# Shaping a nanobody against a NIPSNAP domain

Let's begin with an isoleucine. It sits on a strand of our target, a NIPSNAP domain-containing protein from Bacillales, and it offers a binder both a branched, greasy side chain and a backbone open to hydrogen bonding.

Here is the target: MVYRVRTYEIIPDVLPQFNHFFHEYLLPNQIRFGAVLIGRWVNMGRTKITAIWKYESMDHLKQIEKSIKETSLHQIAQSYRKTIEPLFISTHEEYWNMTGSYNGEGDVK

And here is our starting nanobody: QVQLQESGGGLVQAGGSLRLSCAASGSISDDANVTWYRQAPGKQREWVATMFGGGKLRYASSVEGRFTLSRDNAKNTVYLQMNSLKPEDTAVYYCNLYQDGRKYWGQGTQVTVSS

A model of the two together, with the target as the first chain:
Amino acid sequence: MVYRVRTYEIIPDVLPQFNHFFHEYLLPNQIRFGAVLIGRWVNMGRTKITAIWKYESMDHLKQIEKSIKETSLHQIAQSYRKTIEPLFISTHEEYWNMTGSYNGEGDVK
Amino acid sequence: QVQLQESGGGLVQAGGSLRLSCAASGSISDDANVTWYRQAPGKQREWVATMFGGGKLRYASSVEGRFTLSRDNAKNTVYLQMNSLKPEDTAVYYCNLYQDGRKYWGQGTQVTVSS
């Protein structure tokens, strides 16, 4: 299991637009091909969004991304994104392993 | 590796002007985002303005109409022109470059606005 931790630095005003884009255009494709959203959070100052995704492996992640690019939803999402950009100032991502087994299904929510 | 250096800070009376510079040690990509943040003592760092790739400009509402971003590609430098300065603008101003998936920070320049 590998976890992708991605943080966006955002302009505070874009949060509703970014959330809409995520929920309607990005999330459905990810879960369709087998990614699991652990959670997605905004900090108290509404300047950062952090999302954590679970994949079976780095190869699984790469295969999901390839599959998404071939969908019509991806094409629609790219066109829609242009109408609401820019959404973020910067992004950063890291790939992490869980340090052990914990209560429940990855200690999310 | 890109290094950033802010300059142009100082002491200025309310209503005055300063121009901050953010000089990069290498080329700033056309796709890059260049952002100014500021931090007053005891407060969290605050977004001030961003020049996005493709040239779109965004400003915090507290500075819009008073601050202006510009860029000199020949000098690999982004400027923040600060007019009609207020005591509330007193802070350390930081330049940030987001380019090629990486973030680069300057060390900051102090701006002090006296009444």

We number each chain sequentially, without an antibody scheme. Every structure and outcome here is computed by a prediction model, and nothing is measured.

Our isoleucine is target I89. The binder's T35, W47 and F52 rest against it, and N33 hydrogen-bonds to its backbone. W47, F52 and R58 meet target I11, in a loop. Along another target loop, F52 reaches P86, and binder K56 hydrogen-bonds to the backbone of E85. From CDR3, Y98 and K103 lean on target S90.

A script picks the mutations, and each candidate is compared with the best so far, our working design.

## 1. R58->I + G101->Y

R58->I + G101->Y in the binder: likely a far poorer binder than the starting design. In CDR2 we replace an arginine lying against target I11, and in CDR3 we put a ring where glycine has no lasting contact. The model cannot place this candidate reliably, and we cannot tell which mutation is responsible.

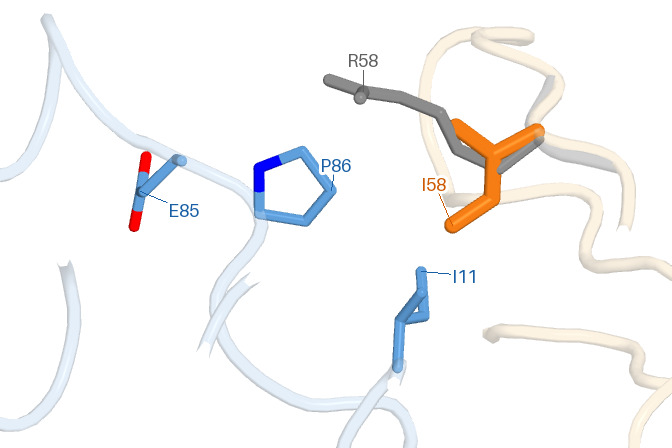
R58->I, overlaid on the earlier pose, with the old side chain gray, the new one orange, and target I11, E85 and P86 blue. Only one of the repeated predictions is pictured each time, with dashes for its possible hydrogen bonds; the description keeps to bonds found in a majority of the models.

## 2. T50->S + F52->K

If we introduce T50->S + F52->K, what we see is much looser predicted binding, with no dependable pose. Both sit in CDR2, where T50 only grazes target I89, while F52 covers I11, P86 and I89. A charge on that nonpolar patch is plausibly costly, though the serine may contribute.

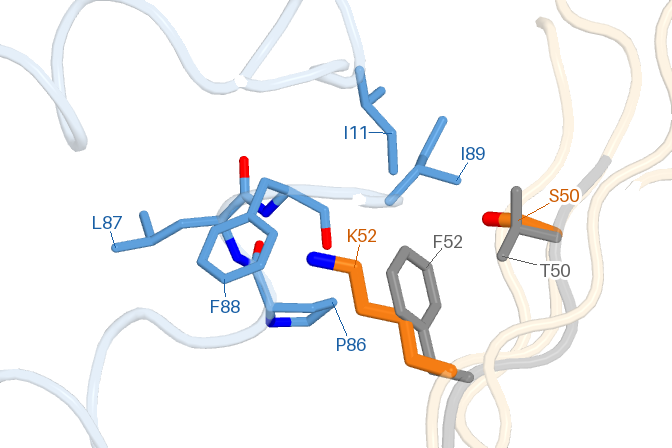
T50->S + F52->K, overlaid on the earlier pose, near target I11, P86 and I89.

## 3. T35->A

The complex with the binder bearing T35->A is likely far looser than with the working design. This CDR1 threonine nestles against target I89, and with alanine the model finds no convincing fit. We can infer that a lone methyl is too small to support that packing.

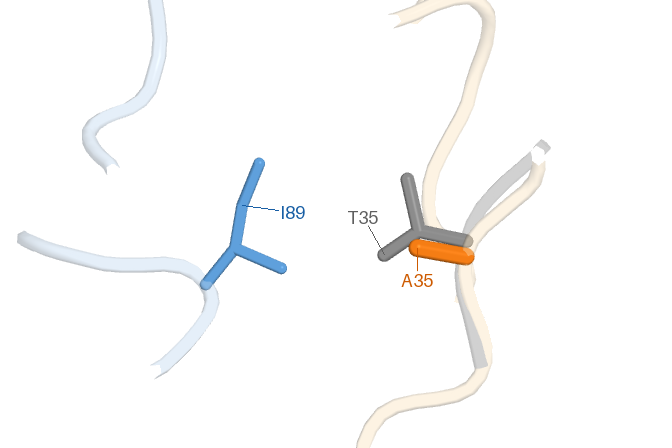
T35->A beside target I89.

## 4. R58->E + Y98->M

With R58->E + Y98->M, we likely have a much poorer binder. We reverse a charge beside target I11 and remove the ring resting on target S90. Either could hurt, and the placement is too uncertain for us to read new contacts.

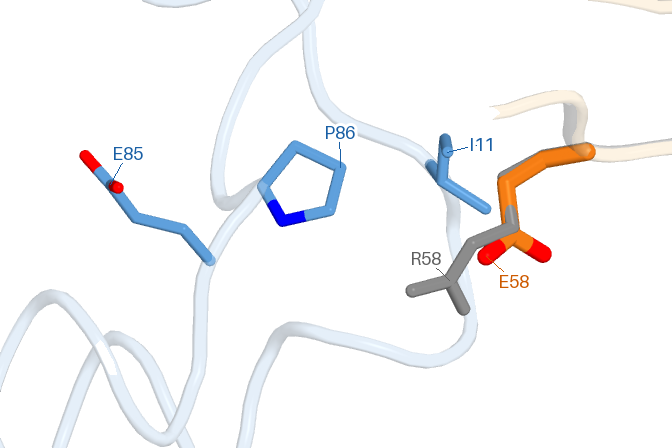
R58->E, overlaid on the earlier pose, with target I11, E85 and P86.

## 5. G101->K

Introduce G101->K, and predicted binding holds about steady. Neither glycine nor lysine keeps up a contact with the target from this CDR3 position, which probably explains the indifference. We stay with the starting design.

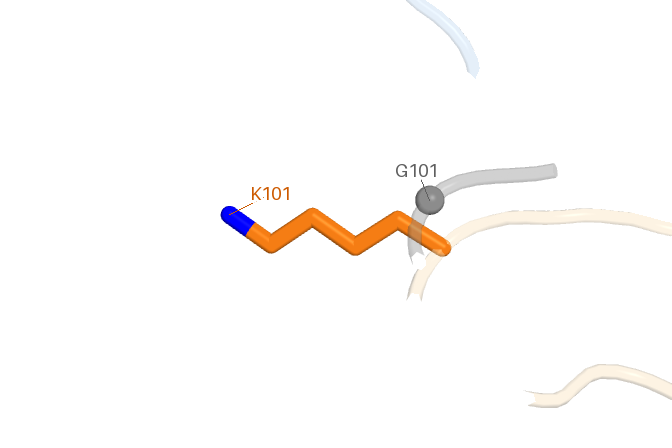
G101->K, with no target residue close enough to draw.

## 6. F52->Y

The complex carrying F52->Y is likely much looser. We add just a hydroxyl to the ring that meets target I11, P86 and I89, yet the model can no longer seat the binder with confidence. This suggests a snug, nonpolar spot with little room for a polar group.

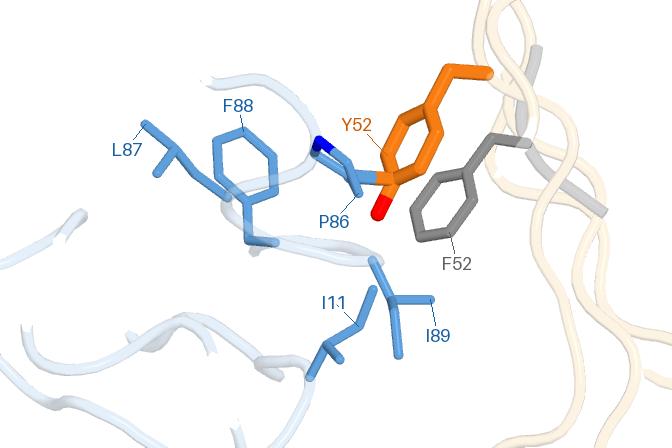
F52->Y among target I11, P86, L87, F88 and I89.

## 7. G54->S

G54->S in the binder: likely a better binder than the working design. Glycine at this CDR2 position has no consistent contact, whereas serine brushes target P86. That touch may help, or serine may steady the loop, since it is less flexible than glycine. We carry S54 forward.

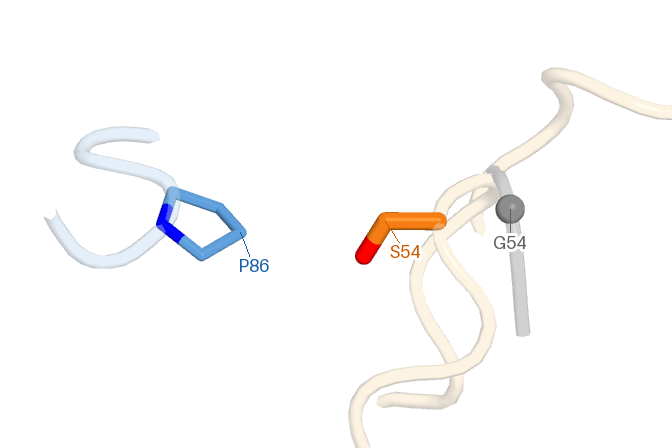
G54->S next to target P86.

## 8. S54->N

If we introduce S54->N, we expect looser binding. The light touch shifts from target P86 to E85. Perhaps the larger amide fits less well beside the proline, but such faint contacts explain little. We keep serine.

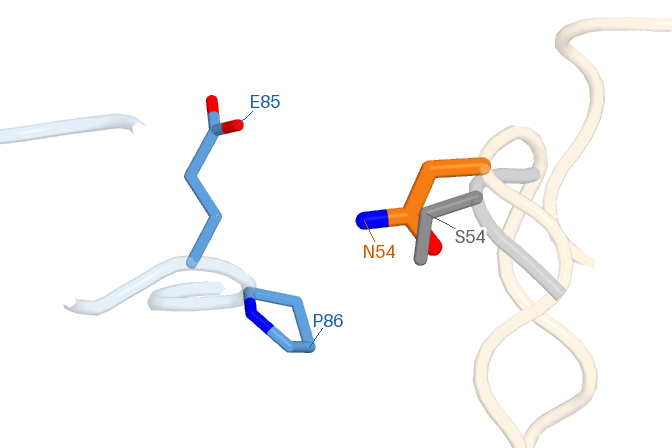
S54->N with target E85 and P86.

## 9. Q99->E + R102->D

The complex with the binder bearing Q99->E + R102->D is likely tighter. Neither CDR3 position holds on to the target, before or after. Nearby, though, binder Y98 gains a hydrogen bond to target T91, while binder K103 eases off target S90. The added negative charge may act indirectly, by changing how the loop sits. Both mutations join the working design, with the credit undivided.

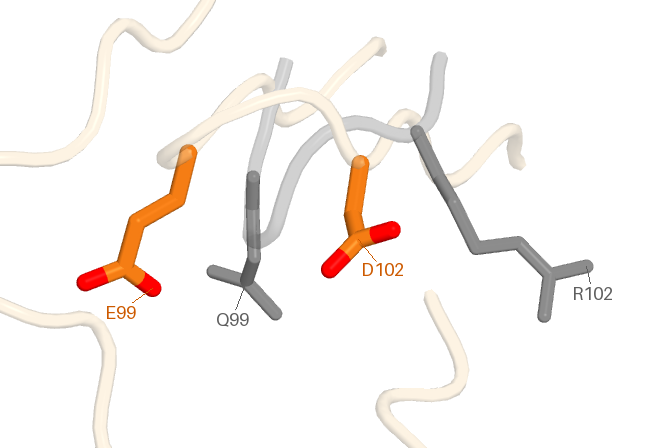
Q99->E + R102->D, with no target residue near enough to show.

## 10. T50->S + F52->H

T50->S + F52->H likely gives a far poorer binder, with no trustworthy pose. We trim the threonine that skims target I89 and offer I11, P86 and I89 a smaller, more polar ring. That fits a need for a nonpolar ring at binder position 52, although histidine is not tested alone.

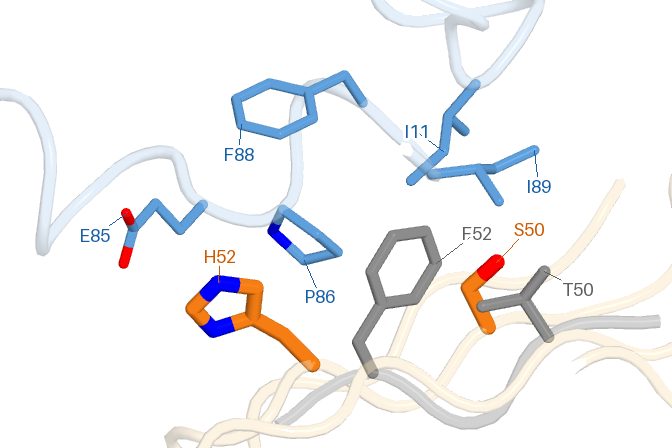
T50->S + F52->H facing target I11, P86 and I89.

## 11. T50->I + Y98->T

Put in T50->I + Y98->T, and modelled binding is much looser. In the working design, Y98 lies along target F88, S90 and T91 and hydrogen-bonds to T91. Threonine probably cannot span that stretch, but we also add bulk beside target I89, and there is no reliable pose to inspect.

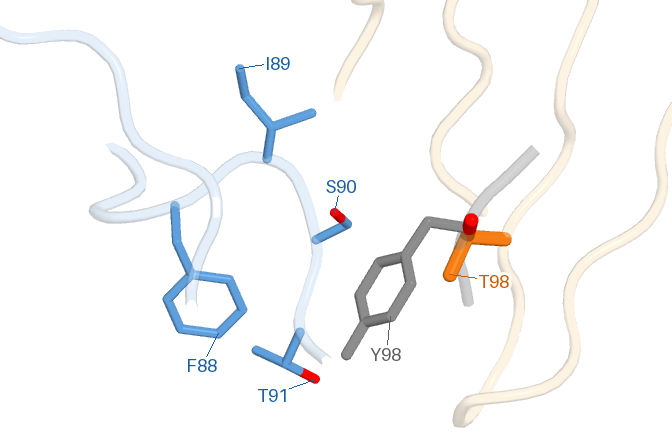
Y98->T alongside target F88, I89, S90 and T91.

## 12. F52->Y + Y98->N

The complex bearing F52->Y + Y98->N is likely far looser, and its arrangement is uncertain. We disturb both the ring against target I11, P86 and I89 and the ring along F88, S90 and T91. Since F52->Y alone already fares badly, we learn little about the asparagine.

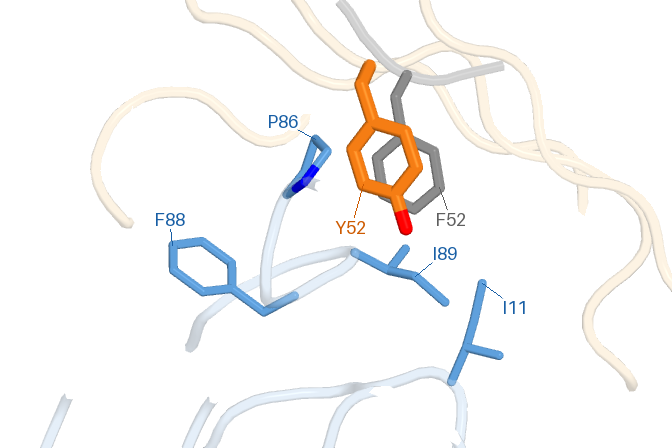
F52->Y with target I11, P86, F88 and I89.

## 13. K56->R + K103->N

K56->R + K103->N in the binder: likely a better binder than the working design. In CDR2, arginine does what lysine does by this stage, lying against target E85 and P86 and forming a salt bridge with E85. In CDR3, K103 only skims target S90, T91 and H92, whereas the shorter asparagine hydrogen-bonds to the backbone of T91. Target E9 also changes framework partners, leaving binder Y37 for a salt bridge with R45.

An amide suits an exposed strand backbone, so that new bond may help, but neither mutation is isolated. We carry both forward.

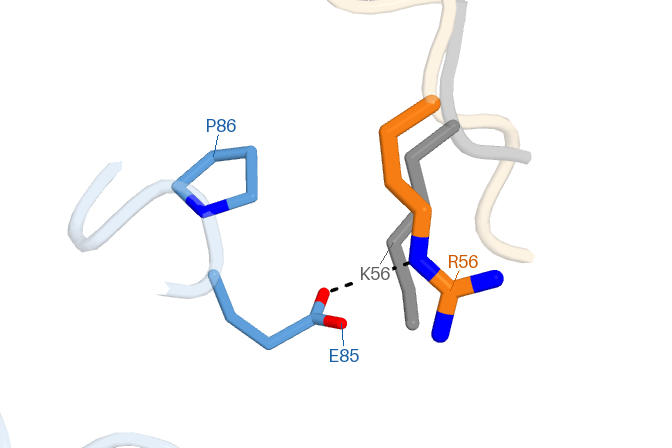
K56->R beside target E85 and P86.

## 14. R58->S

If we introduce R58->S, we see far looser predicted binding. In the working design, R58 presses on target I11 and forms a salt bridge with target D13. Serine hardly reaches I11 and loses the bridge. Length and positive charge both seem useful, consistent with the earlier paired mutations to isoleucine and glutamate.

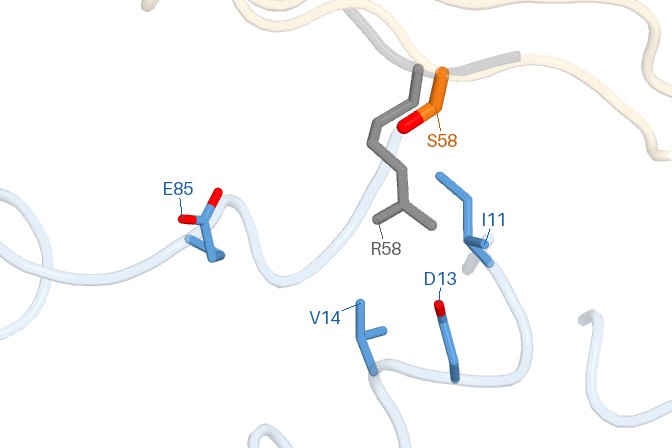
R58->S near target I11, D13, V14 and E85.

## 15. Y98->L + G101->H

The complex carrying Y98->L + G101->H is likely much looser, and the model settles on no credible arrangement. Leucine has neither tyrosine's flat ring nor a way to make its side-chain hydrogen bonds, which may matter around target F88, S90 and T91. Binder G101 now grazes T91, so crowding by histidine is also possible.

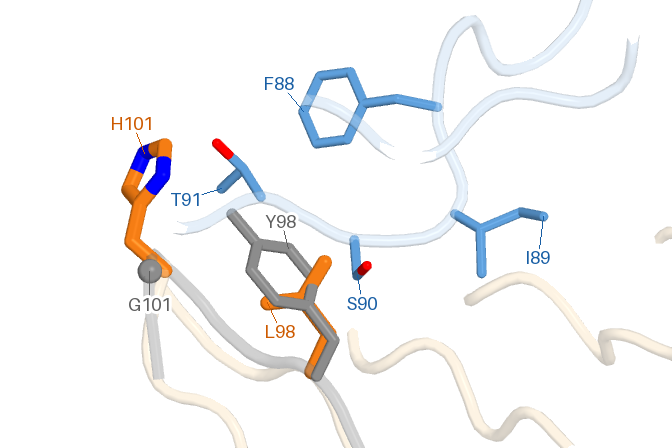
Y98->L + G101->H by target F88, I89, S90 and T91.

## 16. T50->I

With T50->I, we likely have a poorer binder. Threonine scarcely meets target I89, while isoleucine sits against both I11 and I89. Binder N33 gains a hydrogen bond to the backbone of target F88, and target E9 trades its salt bridge with R45 for packing and a hydrogen bond with Y37. The extra bulk may nudge the binder into a less favorable position, despite the added packing. We keep threonine.

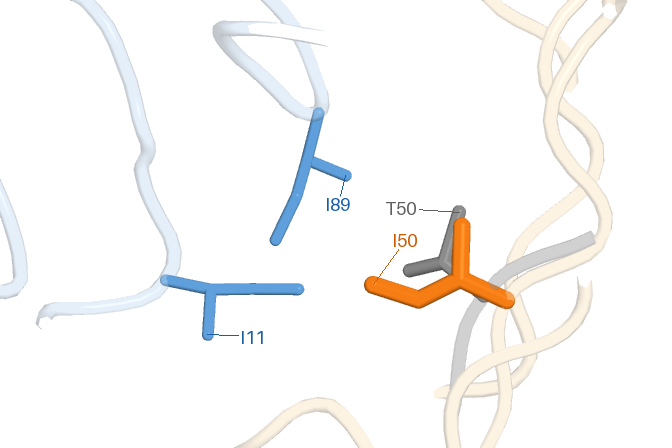
T50->I with target I11 and I89.

## What this target wants

Our best design carries G54->S + K56->R + Q99->E + R102->D + K103->N. It is predicted to bind far better than the start, with a confidently modelled interface.

Here is its sequence: QVQLQESGGGLVQAGGSLRLSCAASGSISDDANVTWYRQAPGKQREWVATMFGSGRLRYASSVEGRFTLSRDNAKNTVYLQMNSLKPEDTAVYYCNLYEDGDNYWGQGTQVTVSS

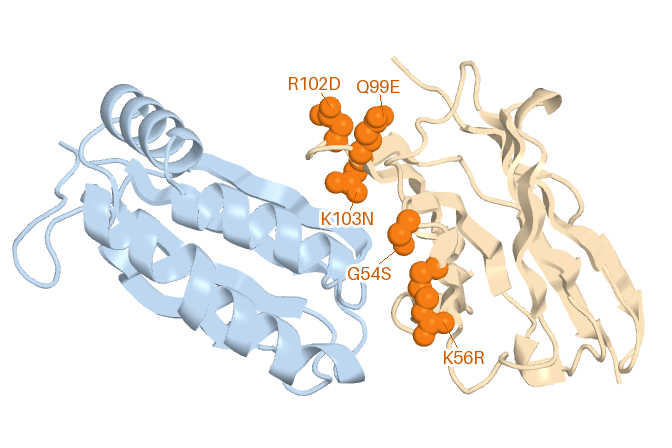
The whole final complex, with the target pale blue, the binder pale orange, and side chains that differ from the start as orange spheres.

So what do the predictions favor? First, a close, largely nonpolar fit over target I11, P86 and I89. The binder supplies it with phenylalanine at 52 and threonine at 35, alongside W47 and a backbone bond from N33, neither of which we vary.

Second, they favor long, positive side chains facing the target's acids. The clearest case is binder R58 with D13, and the final model also pairs R56 with E85 and R45 with E9.

Third, they favor hydrogen bonds to target T91, from binder Y98 and N103, though our evidence for both comes from paired mutations. Around the edges, they prefer a small serine at 54 and the acidic pair E99 and D102.

They also tell us what to avoid in the binder: polarity at 52, a trimmed side chain at 35 or 58, and the extra bulk of isoleucine at 50 or asparagine at 54. And since every candidate that gives up Y98 fares far worse, the safer choice is to keep that tyrosine.